How can a small protein grip a surface where a few hydrophobic side chains lie among glutamines and arginines? It has to cover the nonpolar spots while leaving the polar groups access to water or a partner. That is the problem posed by this largely helical site on an ArsR/SmtB family transcription factor from an unclassified Ruegeria.

Target sequence: MEKCQRFGWSQQTANRRCTLQEQMKEHVQEVASFAKAMAHPGRFQILLRLMEGEKNVSDLCRDLSMPQAGCSQQLIRLRLEGLVAARRNGREIYYSISDDRVRRLIVAIHDILRNEESTQ

Starting minibinder, 92 residues: MKLLRRIRVRNAASAEDAAKEAARRAKRAILRTGAPQAFLFLLKTDDEGNYDVEVYAIDPEDYDEDDEQYEFYLGEVGAGVYGALVNPNYLQ

Modelled complex:
């Protein structure tokens, strides 16, 4: 009885937890920066609009009712973190999501929220 | 965010050089703000080396903790329009 409790559930679970912590250890700073860049309401709204495809700055500012200075602040932050890219096309600059992890996370969040609405 | 200063920079070699010159000329206004830790510069150019620069104080509510870590970052945000995030602790 005492021998089984010492080796049972906890050993396999402990190995999984230790392995996950070890695998994630070298990514902690990267993950924290990634999550933080998305956690601002203005930046998240920009990313949601870019899920629909490329947008220029004028369209983003108008769609989100953001002054140009505020929109510019958030776009530059997103570029700094590598989450969006800018592409020049003639006289316009278009932004797009450049990190597929952003798209995947937004979809995951949407799925979580949709499930919560279904159970409530 | 609060507009602190409008600065015309002439004969700059780049938007980066224009932003650095604007920061030098706005230093006193930046130091007088007393609250924000970072600033946004919005630069508009005629593509002939001249820049109209608006210097904004970023509200504390819009700070990320990372504002203390980055020094000076500039990017084109529209055709002939650049934004720069400027931390005065690293701009000398």
């Amino acid at each position: 009885m005492e021998k089984c409790q010492r080796f049972g559930w906890s050993q396999q679970t402990a190995n999984r937890r230790c392995t996950l912590q070890e695998q994630m250890k070298e990514h902690v700073q990267e993950v924290a920066s990634f999550a933080k860049a998305m956690a601002h309401p203005g930046r998240f709204q920009i990313l949601l609009r870019l899920m629909e495809g490329e947008k220029n700055v004028s369209d983003l500012c108008r769609d989100l009712s953001m002054p140009q200075a505020g929109c510019s602040q958030q776009l530059i932050r997103l570029r700094l973190e590598g989450l969006v890219a800018a592409r020049r096309n003639g006289r316009e600059i278009y932004y797009s999501i450049s990190d597929d992890r952003v798209r995947r996370l937004i979809v995951a969040i949407h799925d979580i929220l949709r499930n919560e609405e279904s159970t409530q | 965010m609060k507009l602190l200063r409008r600065i015309r920079v002439r004969n700059a070699a780049s938007a980066e050089d224009a932003a650095k010159e604007a920061a030098r000329r706005a230093k006193r206004a930046i130091l007088r703000t007393g609250a924000p830790q970072a600033f946004l510069f919005l630069l508009k150019t005629d593509d002939e080396g001249n820049y109209d620069v608006e210097v904004y104080a970023i509200d504390p509510e819009d700070y990320d903790e990372d504002d203390e870590q980055y020094e000076f970052y500039l990017g084109e945000v529209g055709a002939g329009v650049y934004g720069a995030l400027v931390n005065p602790n690293y701009l000398q």

Nothing here is measured in a lab: the structures are predicted, and each effect is judged by a computed score for the interface. Each mutant is made from, and compared with, the working design, meaning the best one so far.

## D64E

What does a longer acid do at binder loop position 64? Computed binding stays about level with D64E. Both acids form salt bridges with target R43 and R77. The glutamate also rests against R77, and binder D62 gains a backbone hydrogen bond to that arginine, but these additions bring no clear benefit.

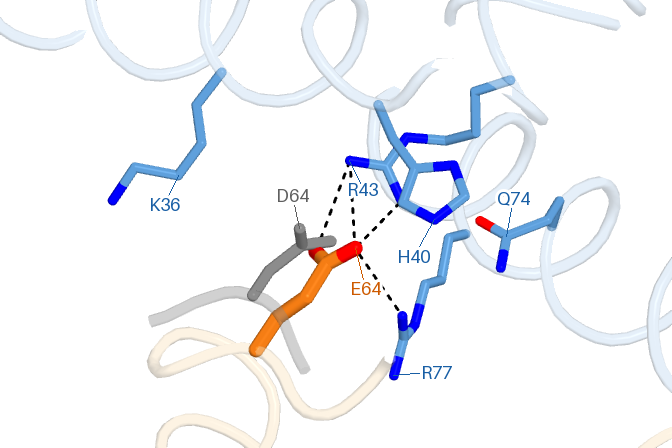
D64E near target K36, H40, R43, Q74 and R77, with the old side chain gray, the new one orange and target residues blue. In every panel, a dashed line is a polar contact in that particular model; the text goes by what most predictions agree on, which may be fewer bonds.

## E65T

Does E65T, in the binder's second helix, make a difference? It is expected neither to help nor to hurt. Threonine gives up the salt bridge to target K36, while binder L85 picks up contact with target R77. That salt bridge appears dispensable.

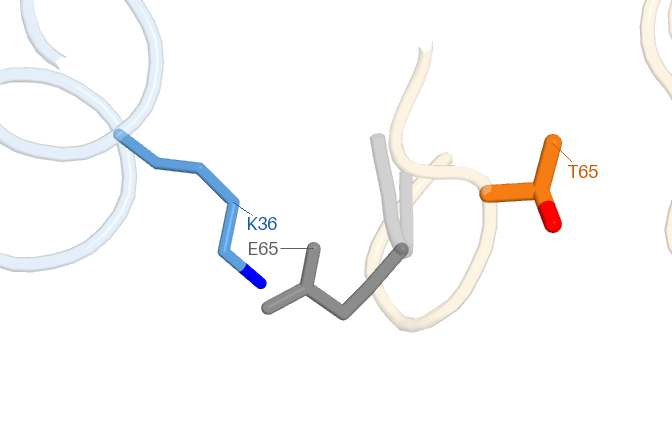
E65T beside target K36.

## L40V

How does a smaller hydrophobic residue fare on the binder's second strand? L40V is a far poorer predicted binder. Leucine lies against target A69 and Q73, whereas the valine mutant cannot be placed reliably on the target. The shorter side chain probably fails to reach that helix.

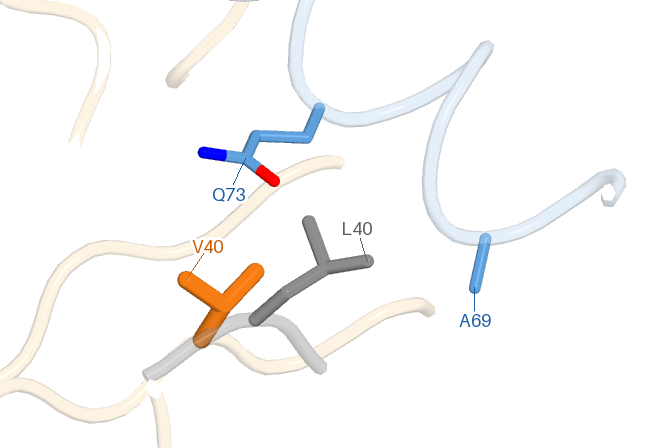
L40V laid onto the earlier design's pose, with target A69 and Q73.

## Y82F

What happens when Y82F removes a hydroxyl from the binder's fifth strand? The score hardly moves. Neither ring keeps a steady contact with the target, so the hydroxyl seems to have no role at the interface.

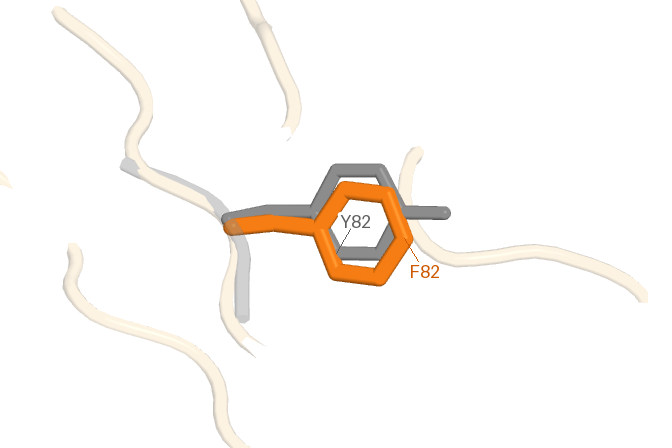
Y82F, with no target residue close enough to draw.

## L85N

What about L85N, which puts an amide on the same strand? Computed binding goes down sharply. Leucine meets target I76 in a hydrophobic contact, and with asparagine no dependable binding arrangement emerges. A polar amide is probably a poor partner for isoleucine, which offers no side-chain hydrogen bonds.

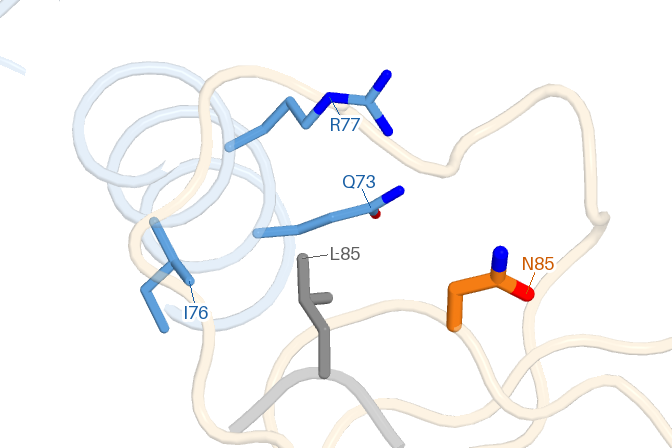
L85N laid onto the earlier design's pose, with target Q73, I76 and R77.

## M1Q

How does the binder respond to M1Q at its N-terminus? The mutant is about equal by the score. Methionine touches target A69 and Q73, while glutamine keeps only A69, suggesting that this residue's contact with Q73 contributes little.

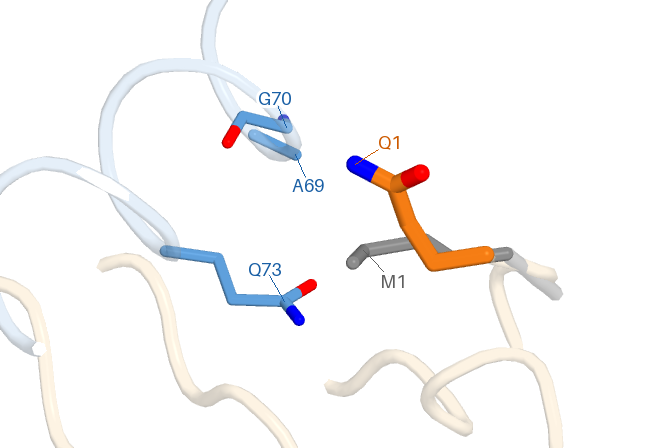
M1Q near target A69, G70 and Q73.

## Y56V

What follows when Y56V replaces a ring on the binder's third strand? The substitution is expected to hurt. Tyrosine covers target A69, and without it the binder's placement becomes uncertain. Alanine protrudes so little that its partner may need a large side chain to reach it.

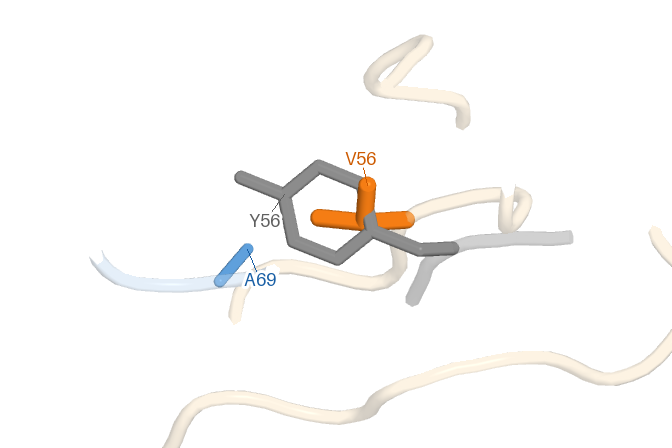
Y56V beside target A69.

## V77D

How does V77D, a new charge on the binder's fourth strand, turn out? It is far inferior by the score. Valine sits against target S72 and I76, while the aspartate mutant has no trustworthy modelled placement. The cost of stripping water from a carboxylate may go unpaid in this particular design.

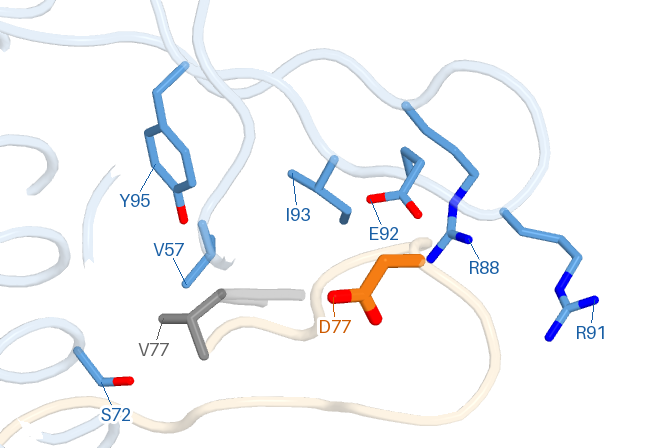
V77D laid onto the earlier design's pose, with target residues including V57, S72 and Y95.

## K44F

Does an aromatic ring in place of lysine on the binder's second strand change anything? K44F leaves computed binding about where it was. Both side chains only graze target Q68, so the ring apparently finds little to cover. The starting sequence is still the working design.

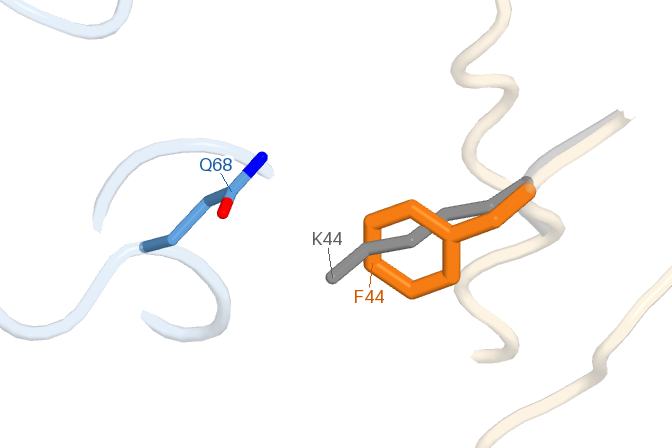
K44F beside target Q68.

## A79P

What does proline do in the binder loop after the fourth strand? A79P is a better predicted binder and becomes the working design. Alanine only brushes target R91 and I93, whereas proline settles against R91 and E92. Its ring adds contact surface and restricts the backbone, which may hold the loop in a suitable shape.

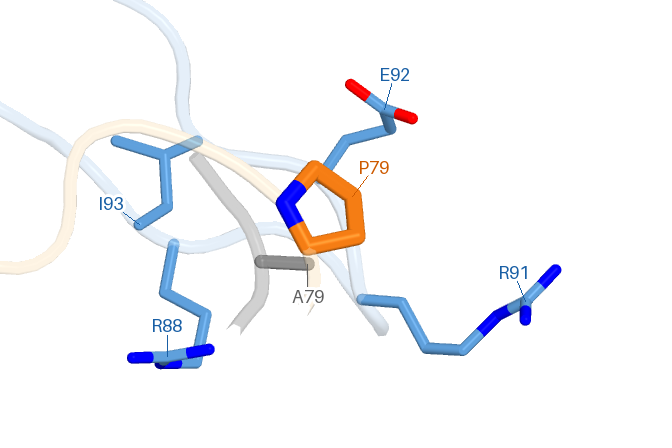
A79P near target R88, R91, E92 and I93.

## V77D with P79

How does V77D fare with binder P79 in place? This time computed binding is roughly unchanged. Aspartate trades valine's packing against target S72 and I76 for contact with V57 and hydrogen bonds to Q68 and S72. Elsewhere, binder L42 gains contact with target Q68, binder D66 approaches the like-charged target E81, and binder E76 loses its backbone hydrogen bond to target R79.

Proline may steady the complex enough for aspartate to find polar partners, so the same substitution can cost very different amounts in different backgrounds. The working design keeps V77.

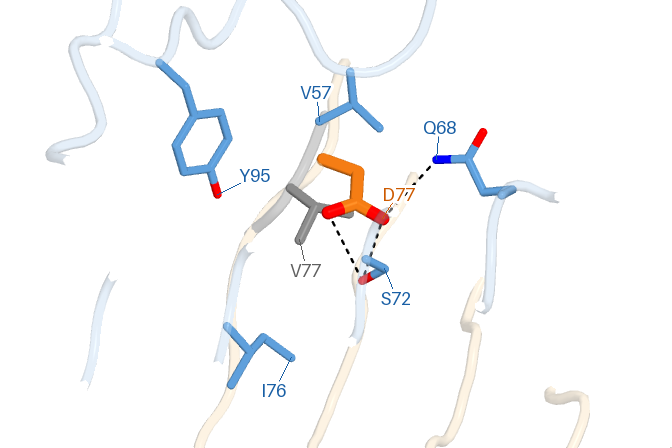
V77D near target V57, Q68, S72, I76 and Y95.

## D62H

What is the effect of exchanging a binder loop acid for histidine? Computed binding goes down with D62H. In the working design, aspartate hydrogen bonds to target H40, which the new histidine scarcely reaches. A compact, negatively charged acceptor probably suits H40 better than a second imidazole does.

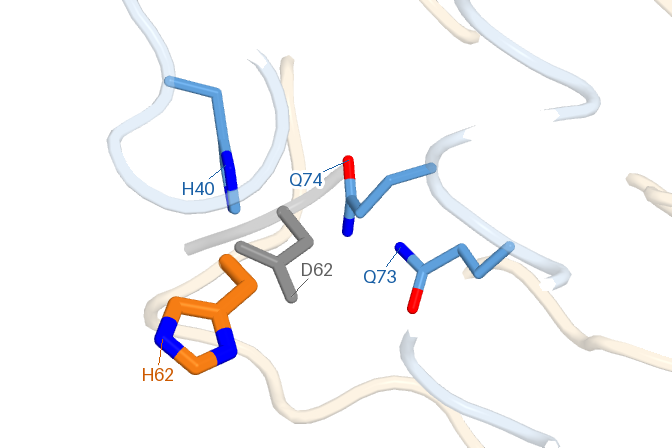
D62H near target H40, Q73 and Q74.

## A23L

Does extra bulk in the binder's first helix matter? A23L is a comparable predicted binder and is not kept. Neither residue has a lasting contact with the target. Binder D47 gains a salt bridge with target R91 while binder D66 nears the like-charged target E81, changes that may offset each other.

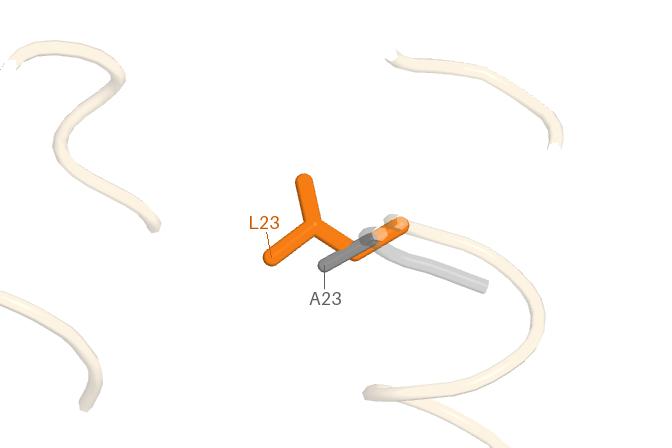
A23L, with no target residue near enough to show.

## L40F

How does a larger side chain do at binder position 40? L40F is superior by the score and joins A79P in the working design. Phenylalanine keeps leucine's contacts with target A69 and Q73 and extends to S72 and I76. Together with the valine result, this suggests that the position rewards hydrophobic reach across successive turns of the target helix.

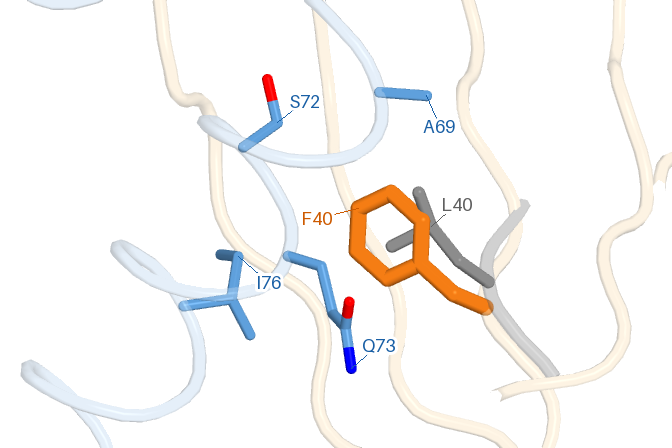
L40F with target A69, S72, Q73 and I76.

## I7V

What comes of trimming a side chain on the binder's first strand with I7V? Predicted binding is much the same, and isoleucine stays. Neither residue engages the target steadily, and the modelled fold appears to tolerate one carbon fewer.

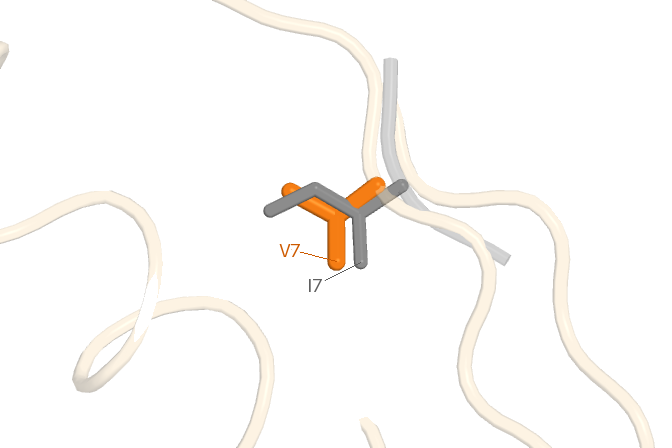
I7V, with no target residue within drawing range.

## G75E

What happens when G75E adds a side chain to the binder's fourth strand? Computed binding goes up, and the substitution is carried forward. Glycine makes only glancing contact with target I76 and R79. Glutamate lies along both and forms a salt bridge with R79, so its nonpolar stem and charged tip each seem to find a match.

Binder Y73 also gains a hydrogen bond to target R79. In exchange, binder E76 loses its backbone hydrogen bond to that arginine, and binder L85 loses contact with target R77.

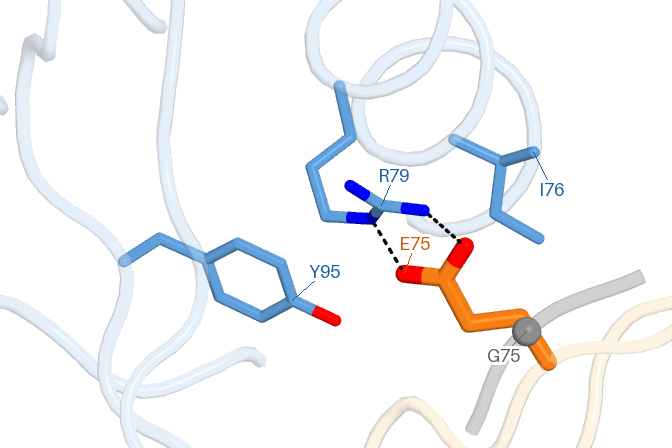
G75E near target I76, R79 and Y95.

## I58M

How does flexible methionine compare with branched isoleucine at binder loop position 58? I58M is about even by the score and is not adopted. Both lean on target Q73, a contact that seems to accept either shape.

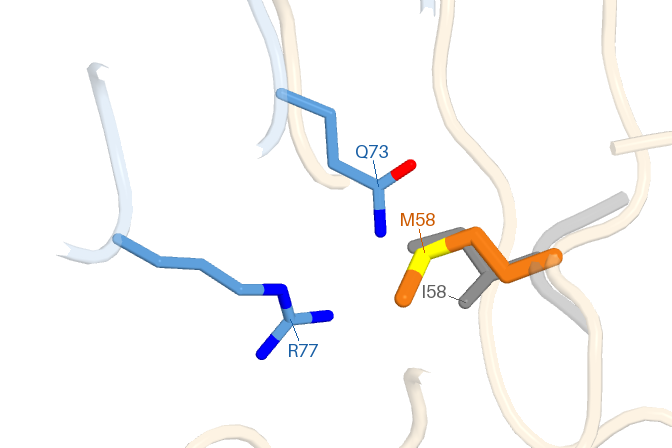
I58M near target Q73 and R77.

## What the target wants

The best design overall is L40F+G75E+A79P, a far better predicted binder than the start, with a confidently modelled interface.

Final sequence: MKLLRRIRVRNAASAEDAAKEAARRAKRAILRTGAPQAFFFLLKTDDEGNYDVEVYAIDPEDYDEDDEQYEFYLEEVGPGVYGALVNPNYLQ

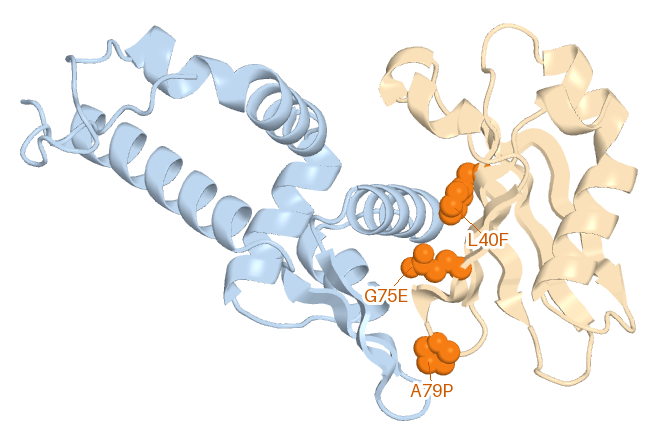
The whole final complex, with the target pale blue, the binder pale orange and the side chains that differ from the start as orange spheres.

The predictions favor hydrophobic cover for the target helix bearing A69, S72, Q73 and I76. On the binder, that means large rings at F40 and Y56, supported by V77. Leucine is also strongly preferred to asparagine at binder position 85, although it has no steady target contact in the final model and may partly serve the fold.

Around this patch, the predictions favor acids with specific partners, notably binder E75 at target R79 and binder D62 at target H40. Binder D47, D64, D67 and E76 form further salt bridges whose individual worth is untested. Proline at binder position 79 suits the turn around target R91 and E92.

The changes to avoid, by these predictions, are shrinking binder position 40 or 56 to valine, putting asparagine at 85 and replacing D62 with histidine. Aspartate at 77 is risky, being tolerated only in the design with P79. Substitutions away from the interface, at binder positions 7, 23 and 82, offer no computed gain.